# Heavy and Light Chains on a Helical Surface: An Antibody Fv Against a CARD Domain-Containing Protein

The target is a CARD domain-containing protein from Azospirillum, possibly one domain of the full protein.

Target sequence: MTAQVEAAGIAALSICESLMITLVEKGVLTAQEARETLEDAAAAHPDSGVAGQIIEQLMVQVNAVSRNGDNRPDSG

The binder is an antibody Fv, numbered sequentially along each chain.

Starting heavy-chain and light-chain sequences: VH: QVQLVQSGAEVRKPGASVKVSCKASGDSINGGSISWVRQAPGQGLEWMGGILPVLGLTNYAQAFQGRVTITANESTSTAYMELSSLRSEDTAIYYCARSDASKFGFAYWGAGTLVTVSS VL: DIQMTQSPSTLSASIGDRVTITCRASEGIDNFLAWYQQKPGKAPKLLIYKASSLESGAPSRFSGSGSGTDFTLTISSLQPDDFATYYCQQAFVYPMTFGGGTKLEIK

Here is the predicted structure of the unmutated complex.
């Protein structure tokens, strides 16, 4: 039971990570808007536990996507 | 209050491995990512890698890829760093440090573990 | 990898001086920059996070500024307790990287 709950949580995180990255890559969210969304989520869970680690991972992935976008020929 | 307690000093010969532990007391190791940072005598700080303990996700600096393994045991609130194929250049103080999702800086540091590699 | 270049490597100053240490990132890191103070034989201690936010318990004479690639740490009036080595560190992407350090010495 514990392993199934952990696997479901990891799957949900993977889906959220992929979705947020896709939204930033398609320009639906700016990287700053994505970071602000994650900051708001962190503020809702101030104890910095498991939620904090998940948000930390997502933030670094958003930053990585914004870095790669800097090399695109489209300079919007 | 989070305190990070590290294992004691180690002496090894070139080619051996060393494993350093970092136990979070007063709080769970799950409060943020755990990183390992080393400092050779008289030198600066060098990030080696880190782990998100709940997810088991690791990231390693390229210089240590293939030689470093970072693990965590959630039930004992302990992270581990194992460095293999030791060389004299690996003589350093090895720190564990915990990030904070609200700060993204390393707010908590262990006291360091001296690893000496000598023939 | 994002390289962090710190200057100066050594700085001599007198008590009461205003001290400025700089840190440059090889590419934009937004405000994902931390400053640490380290005294001999001790672990580094977080002073500033997110470029300009003062860590709880750090003296108010410390301040950080900058965003993007250019960052500064300022000590408004140097005190005896401030003689130490200072490091910047980017927290923007893996691998996390540190500057080479600035050793602040009493003149």

Every structure and every binding outcome here is computed, not measured, and any of them may be mistaken.

The site lies on target helices. Target L13, V50, I54, I55, M59 and V60 offer apolar surface; Q53, Q57 and N63 offer polar groups; E39 and E56 are acidic, R35 and R67 basic. In the starting model the heavy chain covers the stretch around Q53 and E56, while the light chain sits nearer R35, N63 and R67. Each trial below is compared with the current lead, the best design up to that point.

## 1. Heavy-chain S99Y + light-chain Y94V

Shown here is this binder carrying heavy-chain S99Y + light-chain Y94V, which is predicted to underperform the current lead by a wide margin. The starting design remains the lead. In CDR-H3, S99 hydrogen-bonds to target E56; Y99 only packs against it, and heavy-chain F104 loses its own packing there. In CDR-L3, Y94 rests on target V60, which the smaller V94 hardly reaches. Lost polar and aromatic contact may both contribute, but the trial cannot separate them.

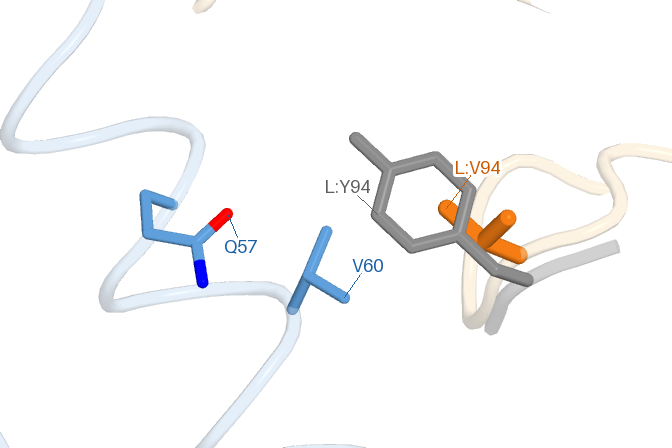
Light-chain Y94V beside target Q57 and V60; the old side chain is gray, the new one orange and the target blue. The close-ups each come from a single predicted structure, whose polar contacts are dashed; the text goes by what most predictions agree on, which may be fewer bonds.

## 2. Heavy-chain S102M

With heavy-chain S102M, the binder may well bind the target more avidly, and it becomes the current lead. S102, in CDR-H3, has no lasting target contact. M102 packs against target E39, A42, I55 and E56, and its backbone hydrogen-bonds to E56. The modelled pose also shifts: V54 gains I54, while S33 gives up its hydrogen bond to E56 and N30 its backbone bond to Q53. The likely reason for the gain is that a long apolar side chain suits A42 and I55 better than a small polar one.

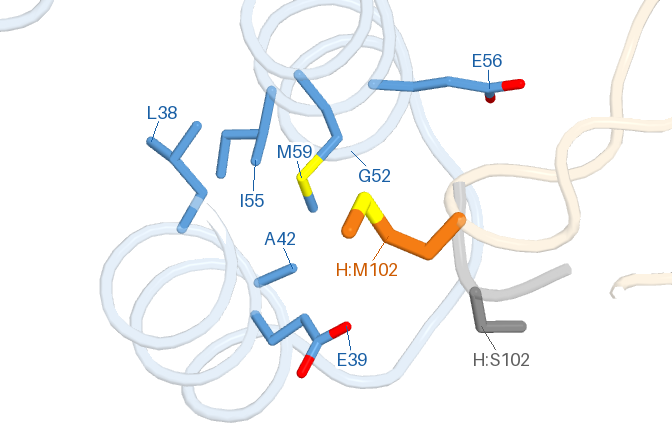
Heavy-chain S102M with target L38, E39, A42, G52, I55, E56 and M59.

## 3. Heavy-chain I29L + M102S + light-chain F32Y

The variant with heavy-chain I29L + M102S and light-chain F32Y is predicted to engage the target far less strongly than the current lead, which stays in place. S102 merely grazes target A42, giving up the other methionine contacts. L29, in CDR-H1, just touches V50, where I29 had no steady partner. In CDR-L1, Y32 keeps R35 and N63 but loses M59. Removing the methionine probably matters, since its arrival alone was favorable in trial 2, though the other mutations may add to the loss.

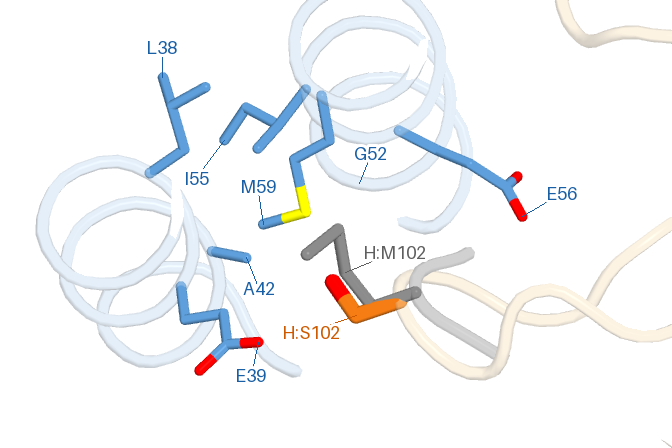
Heavy-chain M102S with target L38, E39, A42, G52, I55, E56 and M59.

## 4. Heavy-chain L52V

Heavy-chain L52V is predicted to be neutral for binding, so L52 stays in the current lead. This CDR-H2 leucine packs on target I54 and Q57; the shorter valine keeps Q57 and loses I54. Valine is still apolar, which may be enough here.

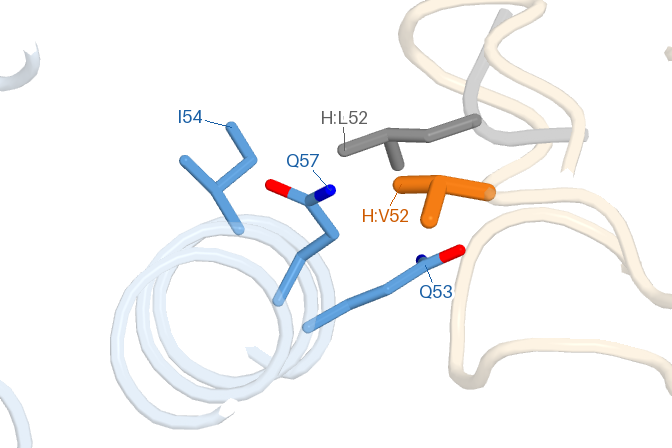
Heavy-chain L52V with target Q53, I54 and Q57.

## 5. Heavy-chain N59Q

With heavy-chain N59Q applied, binding to the target is presumably maintained, and the current lead is unchanged. N59, at the edge of CDR-H2, only brushes target Q57; Q59 brushes Q57 and Q61. Elsewhere S99 gains a hydrogen bond to Q53 and V54 loses I54. Both side chains are uncharged amides, so a small effect is unsurprising.

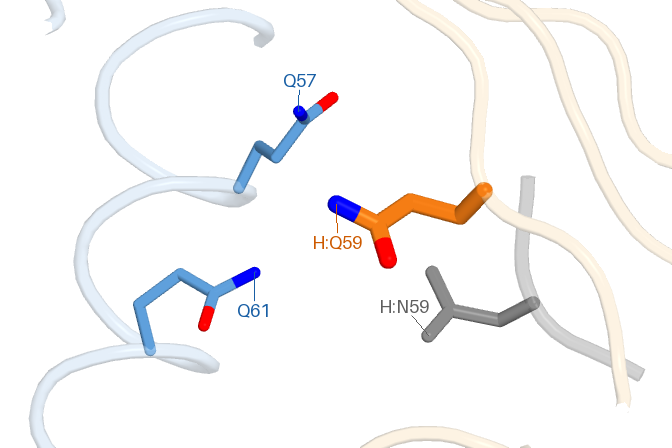
Heavy-chain N59Q with target Q57 and Q61.

## 6. Heavy-chain V54I + L55Y + R98L

Shown here is this binder carrying heavy-chain V54I + L55Y + R98L, which is predicted to match the current lead and does not replace it. In CDR-H2, I54 keeps target I54 but loses V50, while Y55 adds I10 to the L13 contact made by L55. In CDR-H3, R98 packs on Q53 and L98 scarcely meets it. The light-chain K50 salt bridge to E39 also disappears. Gains and losses may offset one another, so the individual effects stay hidden.

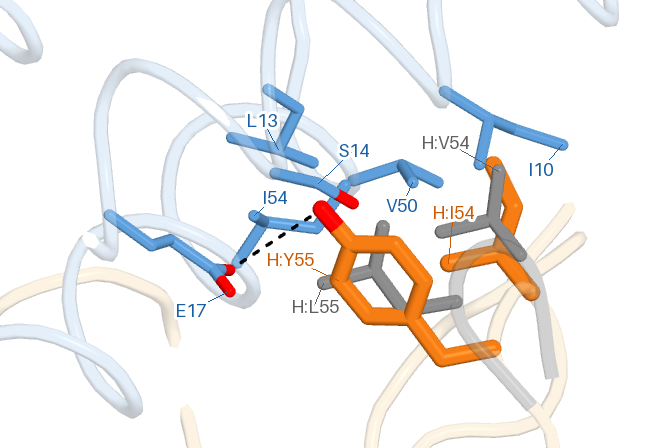
Heavy-chain V54I + L55Y with target I10, L13, S14, E17, V50 and I54.

## 7. Heavy-chain A101G + light-chain M96F

With heavy-chain A101G + light-chain M96F, the binder may well bind the target more avidly, and this pair enters the current lead. A101, in CDR-H3, packs on target G52 and Q53; G101 only skims them. In CDR-L3, F96 packs on V60, just as M96 does. Heavy-chain L57 gains Q57, while F104 loses V60. These contacts do not clearly account for the improvement, and neither mutation can claim it alone.

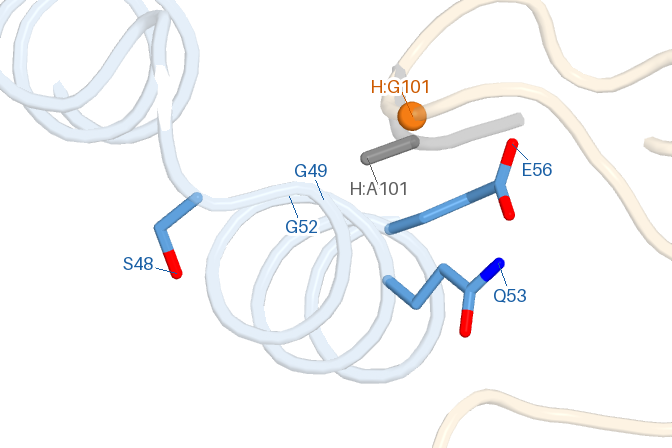
Heavy-chain A101G with target S48, G49, G52, Q53 and E56.

## 8. Heavy-chain V54I + F104I + light-chain E27P

The variant with heavy-chain V54I + F104I and light-chain E27P is predicted to engage the target less strongly than the current lead, which is kept. I54 holds the same target residues as V54, namely V50 and I54. F104 packs on E56 and M59 and makes a backbone hydrogen bond to E56; I104 just touches E56. In CDR-L1, E27 forms a salt bridge with R67, which P27 can only pack against. Loss of the aromatic ring, the acidic charge or both may explain the decline.

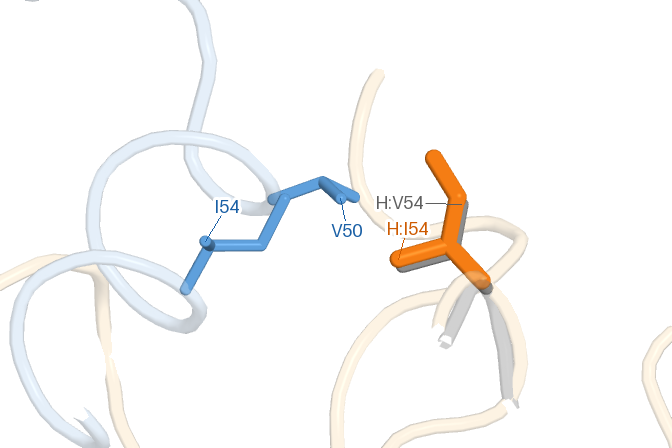
Heavy-chain V54I with target V50 and I54.

## 9. Light-chain G28L

Light-chain G28L is predicted to be neutral for binding, and G28 remains in the current lead. Neither residue makes a steady target contact from this CDR-L1 position. Added apolar bulk probably counts for little where it meets no target surface.

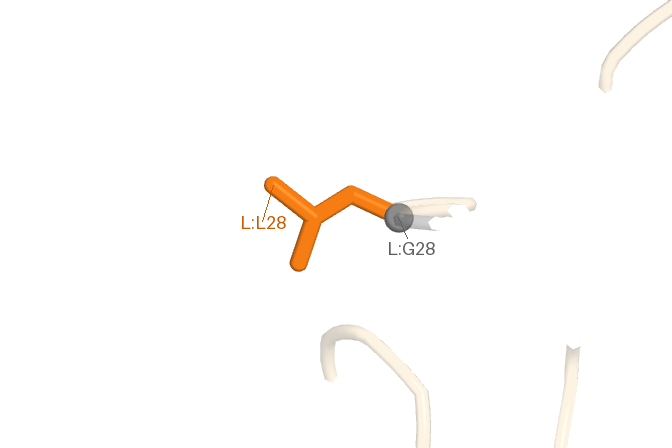
Light-chain G28L, with no target residue close enough to be drawn.

## 10. Heavy-chain G32I + light-chain E27S + V93L

With heavy-chain G32I and light-chain E27S + V93L applied, binding to the target is presumably reduced, so the current lead stands. G32, in CDR-H1, grazes target V50 and Q53; I32 grazes only Q53. E27 pairs its charge with R67, whereas S27 offers a hydrogen bond. L93 keeps all of V93's partners, N63, A64 and R67, and Y94 gains a hydrogen bond to Q57. Losing the acidic charge opposite R67 is a plausible cause, but not an isolated one.

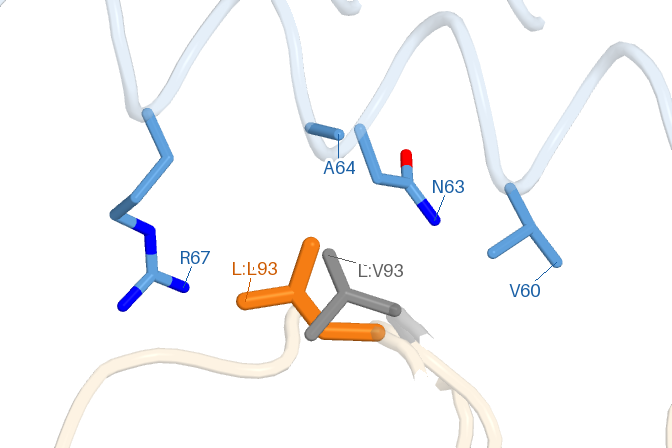
Light-chain V93L with target V60, N63, A64 and R67.

## 11. Heavy-chain G31H + L55M + S99N

Shown here is this binder carrying heavy-chain G31H + L55M + S99N, which is predicted to underperform the current lead; none of the three is adopted. H31 packs on target V50, which G31 only grazes. M55 retains L13 and I54. N99 keeps S99's bonds to Q53 and E56, then adds a hydrogen bond to Q53 and packing on both. The contacts therefore increase while predicted binding falls, and they do not explain why.

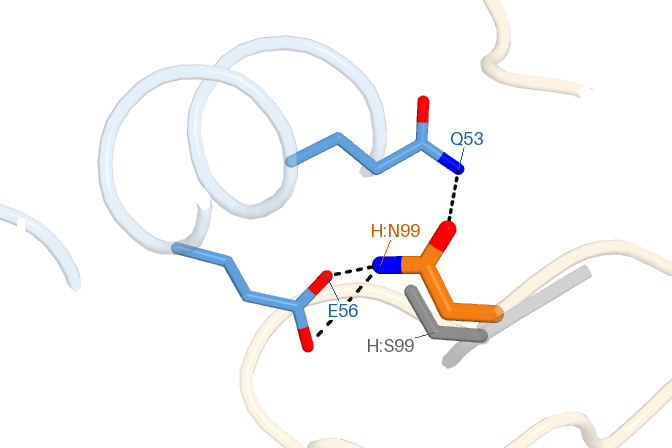
Heavy-chain S99N with target Q53 and E56.

## 12. Heavy-chain G32A + G101A + light-chain F32Y

With heavy-chain G32A + G101A and light-chain F32Y, the binder may well bind the target less avidly, and the current lead is retained. A32 loses the light touch of G32 on target V50 and Q53. A101 regains packing on G52 and Q53. Y32 holds the same residues as F32: R35, M59 and N63. Heavy-chain S99 even gains a hydrogen bond to Q53. The contacts offer no clear reason for the loss.

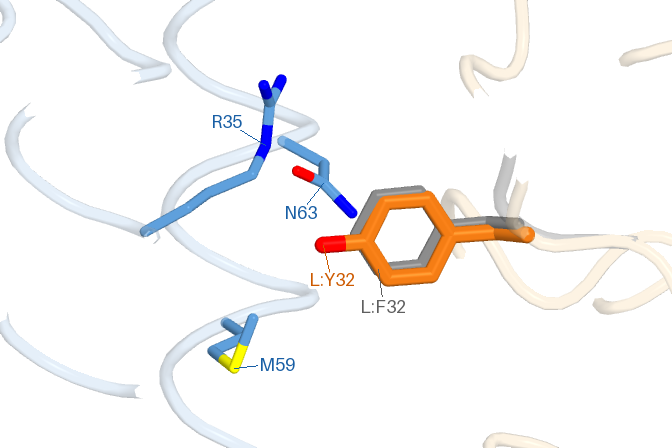
Light-chain F32Y with target R35, M59 and N63.

## 13. Light-chain D30S

The light-chain D30S variant is predicted to engage the target as strongly as the current lead does, and D30 is kept. This CDR-L1 aspartate forms a salt bridge with target R35; S30 has no steady partner. The charge pair looks attractive in the model, yet it probably contributes little to predicted binding.

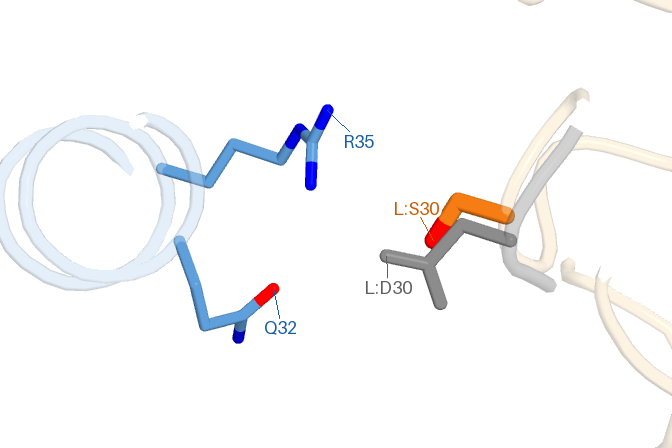
Light-chain D30S with target Q32 and R35.

## 14. Heavy-chain G31N + L57T + D100T

Heavy-chain G31N + L57T + D100T is predicted to be favorable for binding, and all three mutations join the current lead. In CDR-H2, L57 packs on target Q57, while T57 hydrogen-bonds to it. N31 brushes G49 and V50; T100 brushes G49, V50 and Q53, where D100 had no steady contact. G101 gains backbone-to-backbone hydrogen bonds with G49 and Q53, and S99 exchanges its bond to E56 for one to Q53. A polar residue facing polar Q57 may help, but the credit belongs to the set.

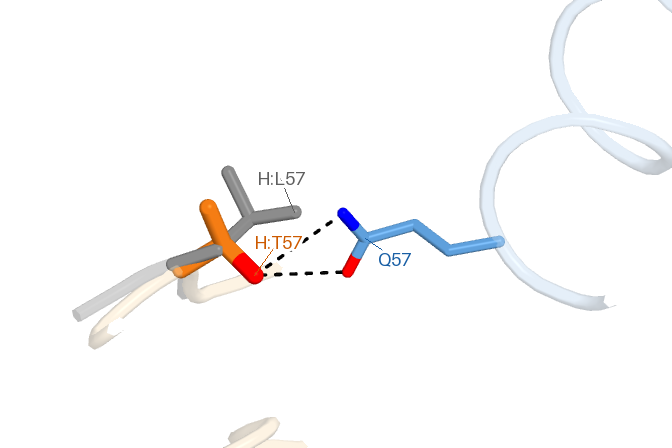
Heavy-chain L57T with target Q57.

## 15. Heavy-chain G101T + M102F + light-chain F32Y

With heavy-chain G101T + M102F and light-chain F32Y applied, binding to the target is presumably much reduced, and the current lead is not displaced. T101 packs on target G52 and hydrogen-bonds to Q53, but G101's backbone pairing with G49 and Q53 is gone. F102 keeps A42, I55, E56 and M59 while losing E39 and G52. Y32 only skims R35, M59 and N63. Backbone bonds from heavy-chain K103 and F104 to E56 vanish too. This broad loss of contact fits the outcome, without assigning it to one mutation.

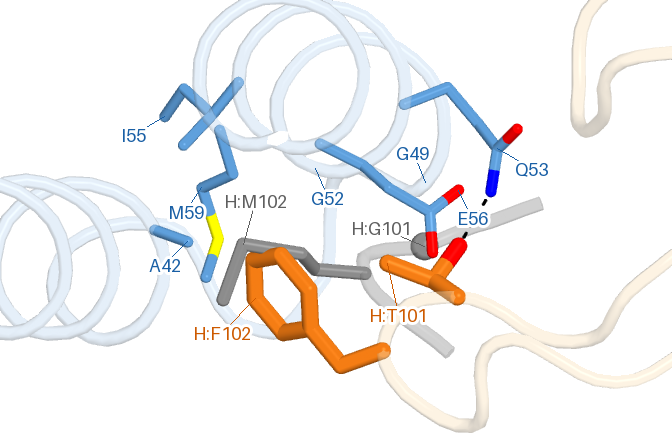
Heavy-chain G101T + M102F with target A42, G49, G52, Q53, I55, E56 and M59.

## The final design

The best design is the lead from trial 14, predicted to bind far better than the start. It carries heavy-chain G31N + L57T + D100T + A101G + S102M and light-chain M96F.

Final heavy-chain and light-chain sequences: VH: QVQLVQSGAEVRKPGASVKVSCKASGDSINNGSISWVRQAPGQGLEWMGGILPVLGTTNYAQAFQGRVTITANESTSTAYMELSSLRSEDTAIYYCARSTGMKFGFAYWGAGTLVTVSS VL: DIQMTQSPSTLSASIGDRVTITCRASEGIDNFLAWYQQKPGKAPKLLIYKASSLESGAPSRFSGSGSGTDFTLTISSLQPDDFATYYCQQAFVYPFTFGGGTKLEIK

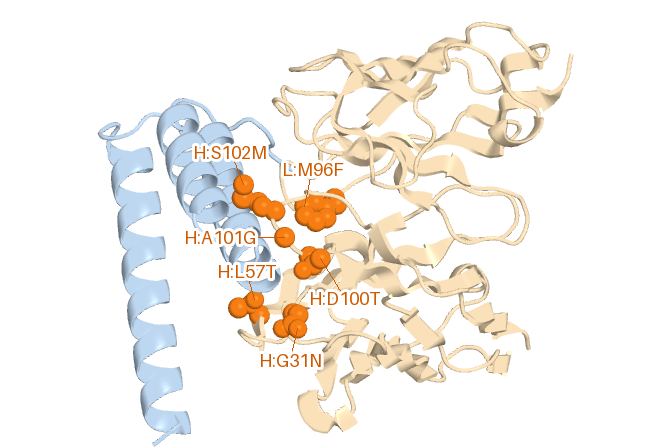
The whole final complex, with the target pale blue, the binder pale orange and the side chains that differ from the start shown as orange spheres.

## What this target wants from a binder

The predictions favor a long, flexible apolar side chain at heavy-chain 102, over target A42, I55 and M59. Methionine is the best supported choice, having improved the design alone; serine and phenylalanine appear there only in weaker combinations. Beside it, glycine at 101 is favored over alanine and threonine, though always alongside other mutations. Threonine at heavy-chain 57 suits polar Q57, with the same reservation.

Other positions are best left as they are. Heavy-chain S99 hydrogen-bonds to the target, and both larger replacements, tyrosine and asparagine, belong to losing sets. Heavy-chain F104 supplies aromatic contact with M59, and its one replacement, isoleucine, also came in a losing set. On the light chain, an acid at 27 suits basic R67; proline and serine both accompany losses. Phenylalanine at 32 is the safer choice, since tyrosine appears in three losing sets, though never alone. An aromatic residue at 96 is compatible with V60.

Some positions seem forgiving: heavy-chain L52 and N59, and light-chain G28 and D30, each accept the single change tried. The predictions thus advise against trading away the apolar contact at 102 or the charge opposite R67, and against judging a mutation by its number of contacts, because several variants gain contacts and still rank lower.